# Editing a minibinder against a bacterial SET domain protein

The target is a SET domain-containing protein from bacteria, and the sequence used here may cover just one of its domains.

Target sequence: MPFIEQVSVKKSPLHGKGIFSNLLIPADTLILVIKGEYIDGAECERRENEEDNVYIFWNGEDSYIDTNNSDKIKFINHDCKPNCYVDNDDEDNLCLYAIRDIIEDEELTIDYGYDEIYENCNCSSCSNQ

The site combines an acidic helix (C44, E45, E48, N49), strands rich in aromatic residues (I56, F57, W58, Y64), and a loop running from I110 to E119 that mixes tyrosines, hydrophobic residues and carboxylates. The binder is a 78-residue minibinder.

Starting sequence: MKLIKDPDDAEELLREFRERGAEIRDVRIDGKDYRAFILPDPDGSPALLVFREEPKPFPRAYLKPFESAEALERFLNQ

Co-folded model of the target and the binder:
Amino acid sequence: MPFIEQVSVKKSPLHGKGIFSNLLIPADTLILVIKGEYIDGAECERRENEEDNVYIFWNGEDSYIDTNNSDKIKFINHDCKPNCYVDNDDEDNLCLYAIRDIIEDEELTIDYGYDEIYENCNCSSCSNQ
Amino acid sequence: MKLIKDPDDAEELLREFRERGAEIRDVRIDGKDYRAFILPDPDGSPALLVFREEPKPFPRAYLKPFESAEALERFLNQ
Repeated sequence: MPFIEQVSVKKSPLHGKGIFSNLLIPADTLILVIKGEYIDGAECERRENEEDNVYIFWNGEDSYIDTNNSDKIKFINHDCKPNCYVDNDDEDNLCLYAIRDIIEDEELTIDYGYDEIYENCNCSSCSNQ
Repeated sequence: MKLIKDPDDAEELLREFRERGAEIRDVRIDGKDYRAFILPDPDGSPALLVFREEPKPFPRAYLKPFESAEALERFLNQ
């Protein structure tokens, strides 16, 4: 997997584990391809409701990727001002990209999509305000 | 409850619920905690739009329709 050695899973200062850069990662770098078990919406619904699975990414039309068995991506944390984003590449792989330069030892974060749904957020950006 | 499969559809539905004056309440359904957007049916379609309360990658929206405002209220009063 391209760039997988660019990041490490470590204890996050906020909660649990997180993904941290091992080196400077330039803006727009493809950091990793999000791999896991491909499932449909019915199975996603079943796993979220019956197994309490919180590691499933939306992958397009009735397609989801369950990353529960992943080595790294399942540990990605949320920030309201993230340094990473998720998007498909030209071949419809789901990928993690840098928004900006990410310095060595900085935690990688994405926006989980909390805007207008939740009123309290404990991410690094919100905790420092 | 029915999963809203496309996040763009979920976002549009949430916007519609908010524009129609949906009440926001934290509710417990089948032992799980949700943030609920409650539309009691001023225009004929009572429903809940719910999201799991704890942070998740890409929160999933679930829609729970009701046959009447009375059925919705009974559900909320458990």

Every structure and every effect on binding described here is a computational prediction, and none is measured. Each mutant is built on, and compared with, the best design so far, called the baseline. Edits always refer to binder residues.

## The central loop and its approaches

Mutant 1 is V50P/E53L/K56Q, and the predicted effect is negative. The complex cannot be modelled reliably, so the new contacts are unknown. In the baseline, E53 grazes target Y118 and K56 rests against target V54, both from the binder's central loop. V50 makes no lasting contact, but it lies in strand 3, where a proline could disrupt backbone pairing. The starting design remains the baseline.

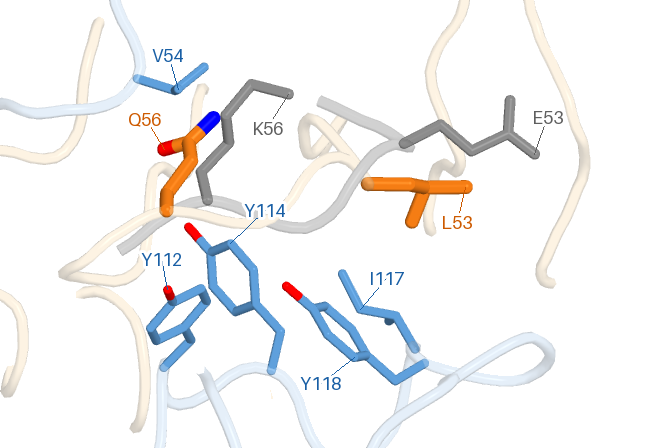
K56Q and E53L near target V54, Y114 and Y118, with old side chains gray, new ones orange and target residues blue. These views use one predicted model apiece and draw its polar contacts as dashes; some don't hold up in repeat predictions, and the text doesn't count them.

Mutant 2, E11L/K56P/E67D, has a large positive predicted effect. In helix 1, E11 has no stable partner, whereas L11 meets target I117. P56 keeps the contact with target V54 and adds a backbone hydrogen bond to target Y114, as does nearby binder F58. Loop position 67 stays out of contact. Leucine plausibly suits the hydrophobic I117, and proline may stiffen the loop in a useful shape, though their contributions cannot be separated. All three edits enter the baseline.

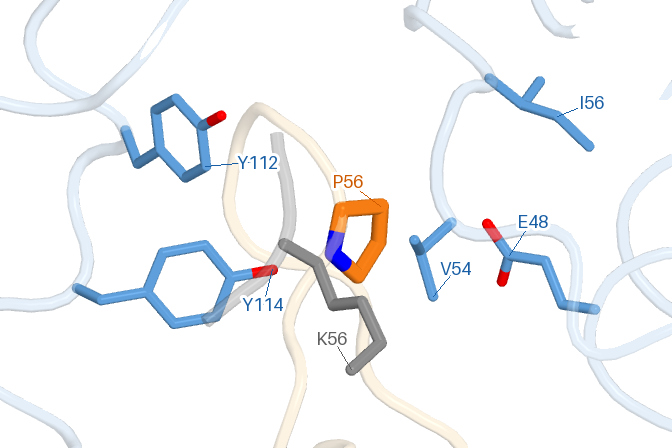
K56P among target V54, I56, Y112 and Y114.

## The N-terminal loop and helix 1

For mutant 3, K5T/L11K/R18L, the predicted effect is strongly negative. In the N-terminal loop, T5 keeps the backbone hydrogen bonds to target W58 and Y64 but lacks the lysine's salt bridge to target D62. In helix 1, K11 leaves target I117 for the backbone of G113, and L18 cannot replace the arginine's hydrogen bond to the backbone of target E116. Any of these losses could contribute.

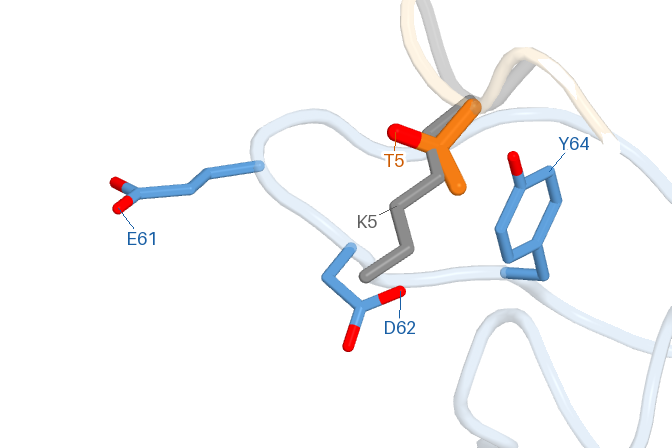
K5T beside target E61, D62 and Y64.

Mutant 4 carries K5L/E53L, with a negative predicted effect. L5 only brushes target Y64, giving up the backbone hydrogen bonds and the D62 salt bridge. The N-terminal loop seems to shift: binder K2 and I4 find new partners while L3 leaves target G41 and C44. L53 gains side-chain contact and a backbone hydrogen bond with target Y118, but the added contacts evidently do not compensate.

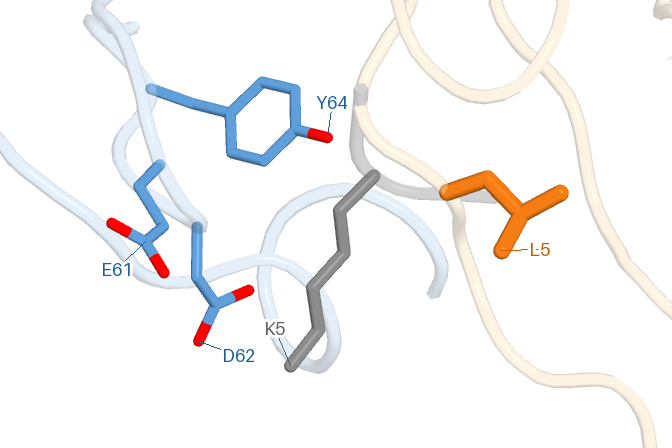
K5L next to target E61, D62 and Y64.

## Between the acidic helix and the tyrosine loop

With L11I/R60K, mutant 5 gives a negative predicted effect. I11 loses the leucine's contact with target I117 and only skims E116. In the central loop, K60 preserves the salt bridge to target E48 and the hydrogen bond to the I56 backbone, but the backbone hydrogen bonds from positions 60 and 56 to target Y114 disappear. Both edits are conservative, which suggests that shape matters here beyond charge or hydrophobicity.

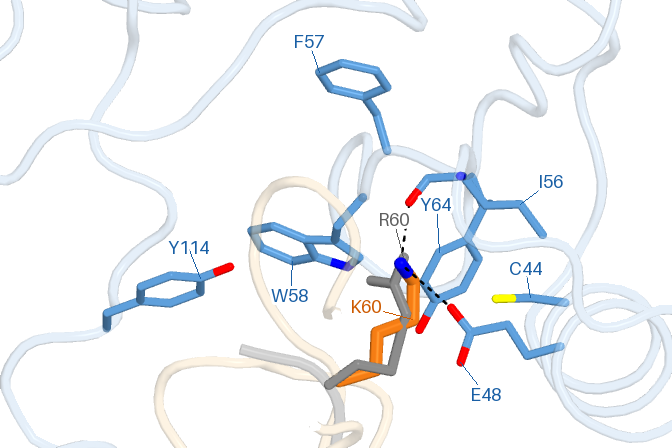
R60K among target C44, E48, I56, Y64 and Y114.

Mutant 6 is R52V/P59Q/R60F. The predicted effect is strongly negative, and no dependable binding arrangement emerges. In the baseline, R52 on strand 3 pairs with target D52, R60 pairs with target E48, and P59 lies against target G113, Y114 and I117. The edits remove positive charge facing an acidic surface and put a polar side chain at a largely hydrophobic spot, both plausible costs.

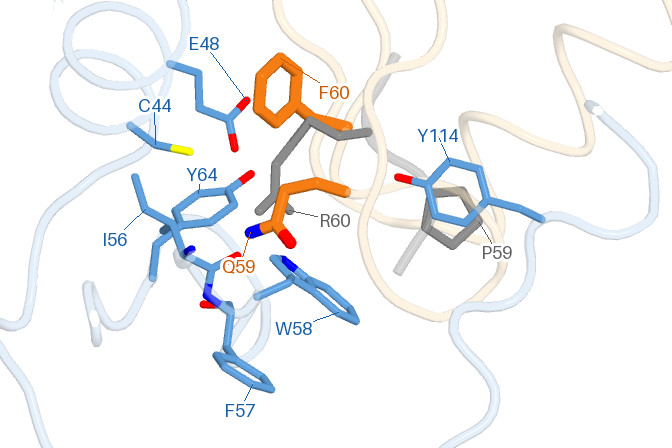
R60F and P59Q laid onto the earlier design's pose, near target E48, I56, Y64 and Y114.

## The loops flanking the core contacts

Mutant 7 combines K5T/E53L, and the predicted effect is large and negative. T5 retains the backbone hydrogen bonds to target W58 and Y64 without reaching D62, and L53 leans on target Y118. Binder R35 also loses its salt bridge to target E119. Only position 5 distinguishes this from mutant 4, so threonine appears worse than leucine in this setting, despite keeping hydrogen bonds that leucine loses.

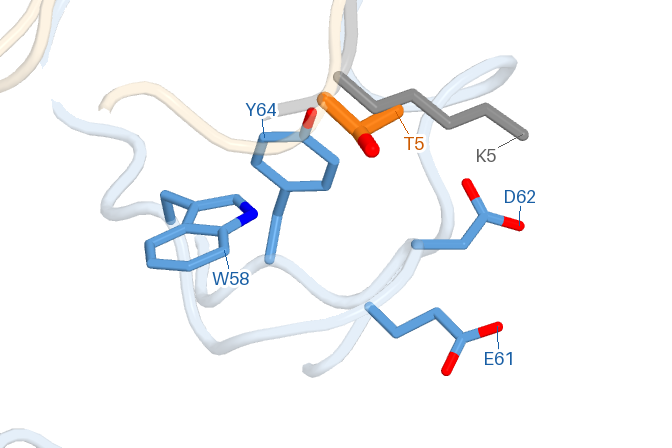
K5T near target W58, D62 and Y64.

In mutant 8, M1V/K5Q/R60Y, the predicted effect is sharply negative. The binder's placement is too uncertain to read contacts from. Baseline M1 only grazes target E45, whereas K5 and R60 form salt bridges to target D62 and E48. Neither glutamine nor tyrosine supplies that charge, and a rigid ring may fit poorly where the arginine threads between target C44, E48 and Y64.

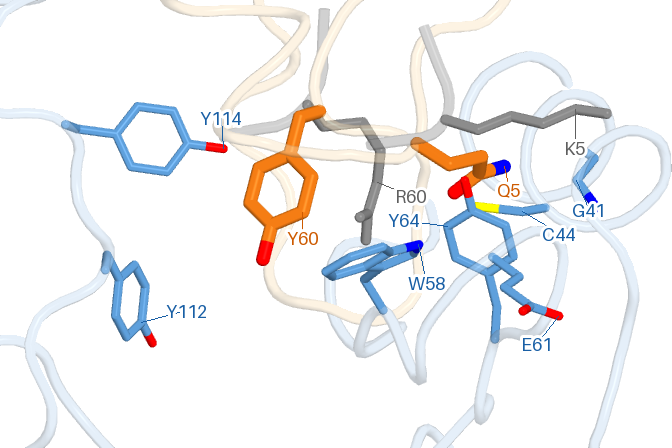
R60Y and K5Q laid onto the earlier design's pose, near target C44, W58, Y64 and Y114.

## The charged rim

Mutant 9, E12A/R18K/R52L, has a negative predicted effect. Position 12 in helix 1 has no steady partner either way, and K18 maintains the hydrogen bond to the backbone of target E116. L52 keeps its backbone hydrogen bond to target Y118 and touches E48, but the D52 salt bridge is gone. Binder K32 also slips away from target N49 and D52. Losing the charge at 52 is the likeliest explanation.

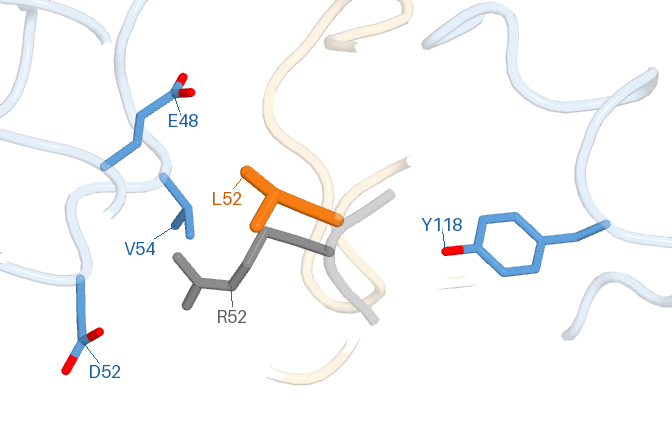
R52L among target E48, D52, V54 and Y118.

The predicted effect of mutant 10, R15K/P55V/R60H, is negative. In helix 1, K15 fails to keep the arginine's salt bridge to target E116. In the central loop, V55 touches target V54 where proline touched Y114. H60 still hydrogen-bonds to target E48 and the I56 backbone, but lacks the salt bridge and the link to Y114. A shorter, mostly neutral histidine seems to do only part of the arginine's job.

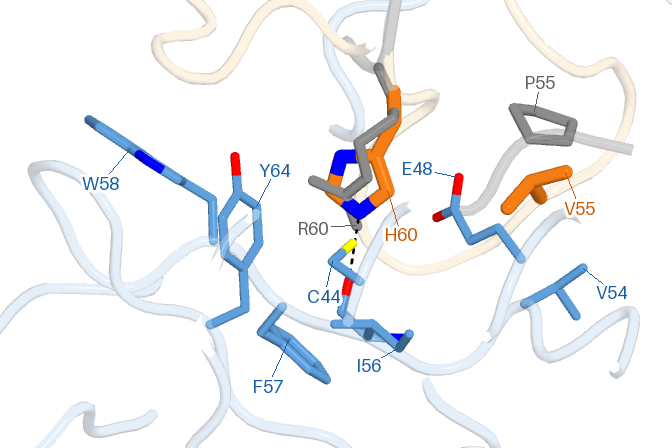
R60H and P55V near target E48, V54, I56 and Y64.

## The hydrophobic contacts

Mutant 11 introduces L3V/P56Q/P57W, for a strongly negative predicted effect. No trustworthy model of the complex results. Baseline L3, in the N-terminal loop, nestles against target G41, C44, E45 and Y64, a patch that valine may be too short to fill. P56 lies against target V54, and P57 against target F57 and Y112. Replacing both prolines could loosen the loop, and tryptophan may crowd those rings.

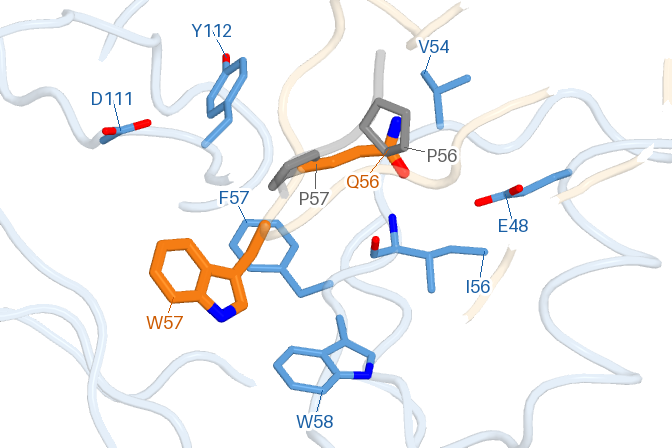
P56Q and P57W near target V54, F57, W58 and Y112.

For mutant 12, L3A/K32Y/F51Y, the predicted effect is also heavily negative, with the binder's position left unresolved. Alanine removes most of the L3 side chain. On strand 2, tyrosine replaces a lysine that hydrogen-bonds to the backbone of target N49 and lies beside acidic D52. On strand 3, F51Y adds a hydroxyl to a ring that contacts target I117. The blame cannot be assigned to one edit.

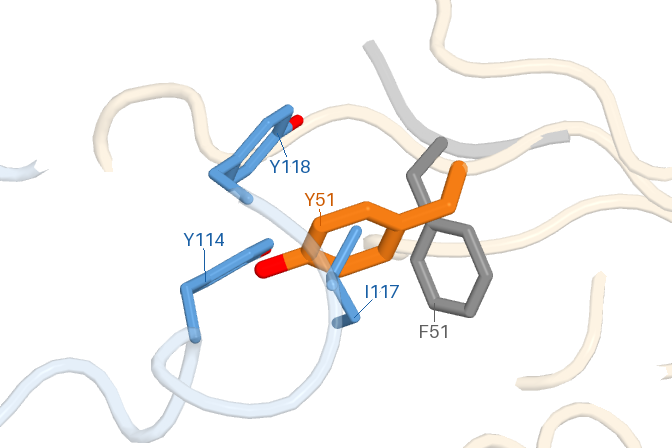
F51Y laid onto the earlier design's pose, beside target Y114, I117 and Y118.

Mutant 13 is D6S/P59V, and the predicted effect is large and positive. V59 keeps the contacts with target G113, Y114 and I117 and adds a main-chain hydrogen bond with target Y112. Valine has the backbone NH that proline lacks, which may explain the new bond. In the N-terminal loop, S6 touches target W58 as aspartate did, with less negative charge near an acidic target. Binder K5 loses its salt bridge to target D62, so that pairing appears dispensable. Neither edit is tested alone, and both join the baseline.

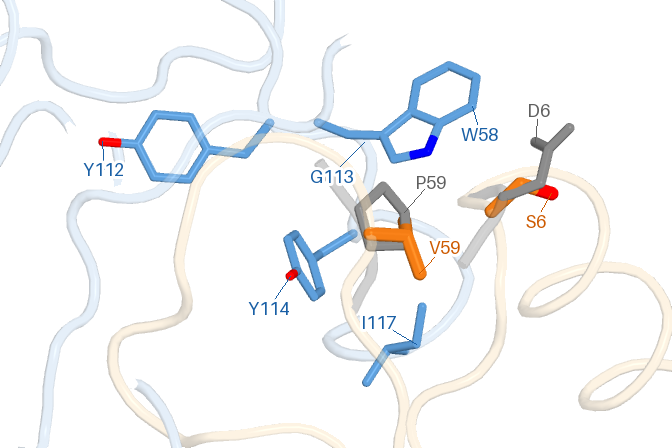
P59V and D6S with target W58, Y112, G113, Y114 and I117.

## The edges of the interface

Mutant 14, I4V/D30N, has an essentially neutral predicted effect. Either side chain at position 4 only brushes target Y64, and loop position 30 has no lasting contact before or after. Mild changes at such peripheral positions appear to matter little, and the baseline stays as it is.

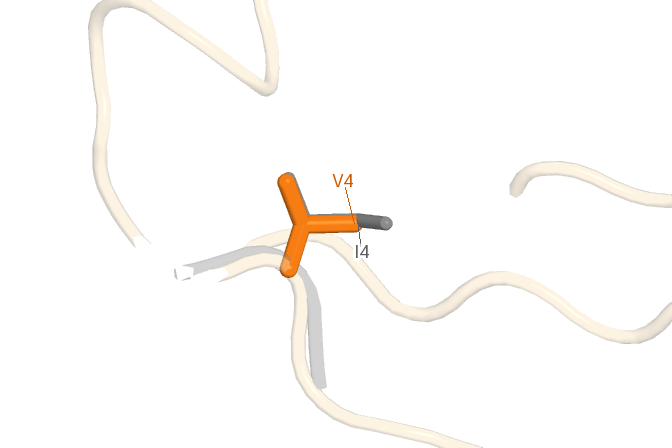
I4V, with no target residue close enough to be drawn.

Mutant 15 pairs D30N/E53L, and the predicted effect is strongly negative. The complex has no reliable geometry. In the current baseline, E53 makes a backbone hydrogen bond to target Y118. Since D30N is tolerated in mutant 14, suspicion falls on E53L.

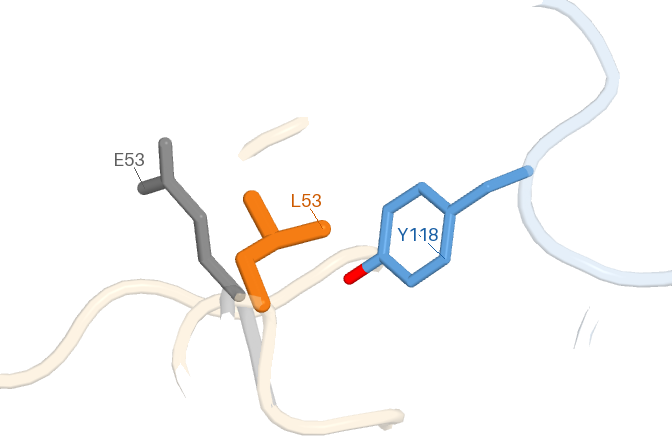
E53L laid onto the earlier design's pose, next to target Y118.

With E12A/E53L, mutant 16 shows a large negative predicted effect. Position 12 still has no stable partner. L53 rests on target Y118, but the backbone hydrogen bonds to that tyrosine from both position 53 and binder F51 are lost, as is the one from binder L3 to target E45. The leucine may disturb how this stretch aligns with the target.

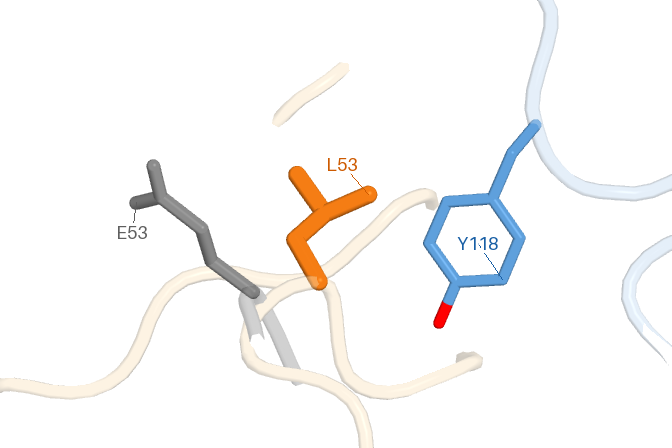
E53L beside target Y118.

Mutant 17 is F17L/E53L/A61G, with a negative predicted effect. Position 17 in helix 1 and loop position 61 make no steady target contact. L53 both touches target Y118 and keeps the backbone hydrogen bond, so losing that bond cannot be the general explanation for E53L mutants. Binder S6, L11 and L14 lose contacts with target W58, E116 and I117, respectively, perhaps because helix 1 shifts. Binder K5 regains its salt bridge to target D62 without rescuing the design.

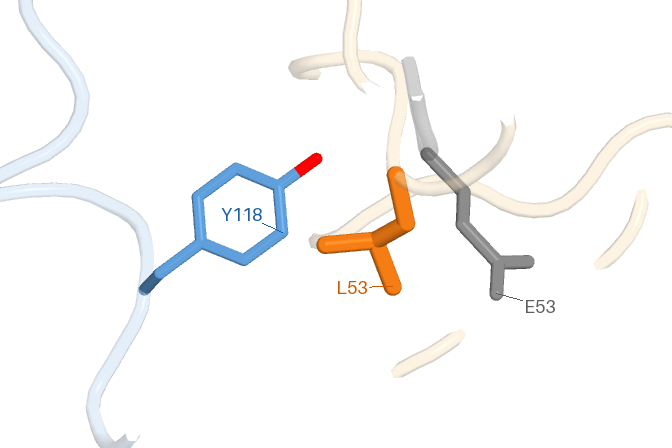
E53L and the neighbouring target Y118.

Mutant 18, F37M/D41E, has a strongly negative predicted effect. F37 on strand 2 only grazes target I117, M37 has no steady contact, and loop position 41 has none in either form. Binder L14 loses target I117, while K32 trades its hydrogen bond to target N49 for a salt bridge with D52. These changes hardly explain so large a drop, though F37 may support the binder's own fold.

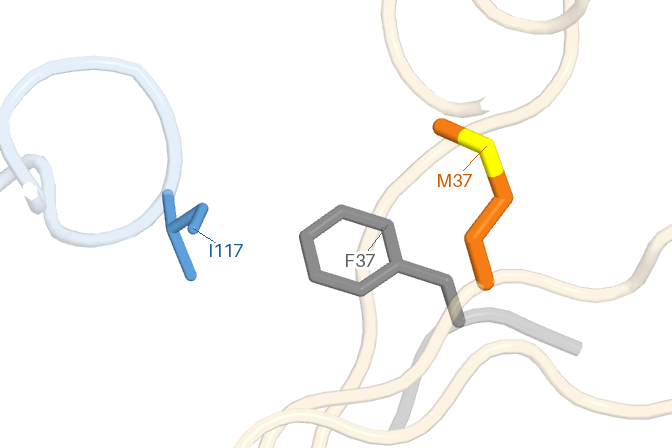
F37M near target I117.

## What this target wants from a binder

The best design is mutant 13, which carries D6S/E11L/K56P/P59V/E67D relative to the start. Its predicted improvement is large, and its interface is modelled with confidence.

Final sequence: MKLIKSPDDALELLREFRERGAEIRDVRIDGKDYRAFILPDPDGSPALLVFREEPPPFVRAYLKPFDSAEALERFLNQ

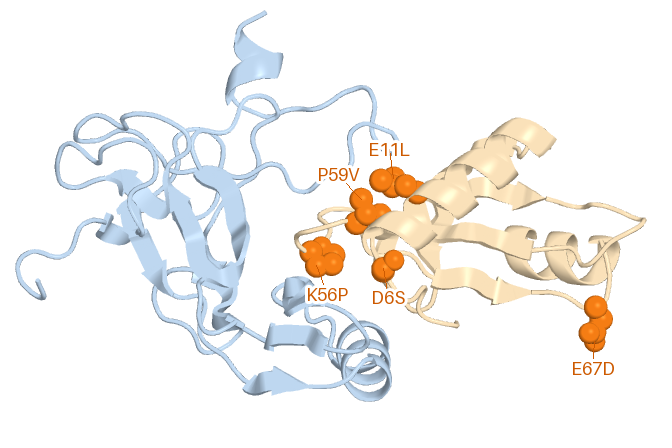
The whole final complex, with the target pale blue, the binder pale orange and side chains that differ from the start as orange spheres.

Because edits come in groups, preferences at single positions are inferences. The predictions favor a proline-rich central loop at binder positions 55 to 57, followed by F58 against target F57, V86 and I110. At 59 they favor valine, which is hydrophobic yet free to donate a backbone hydrogen bond. This stretch bonds through its main chain to target Y112 and Y114.

Around that loop, the predictions favor hydrophobic side chains of the right shape: L3 against the target helix and Y64, L14 and F51 against target I117, and L11 beside the same target loop. The acidic surface calls for arginines, with binder R60 at target E48, R52 at D52, and R15 and R18 at E116. Binder K32 and Y62 add hydrogen bonds to the target helix, while K5 and S6 lie along target W58.

The predictions argue against replacing R60, even with lysine, and against removing the charge at 52, shrinking L3 or placing glutamine at 56. K5 and F37 are also best kept, although their contacts do not fully show why. Every mutant containing E53L fares worse, even when the leucine gains contact with target Y118, so added hydrophobic contact alone is a poor guide to predicted binding at this site.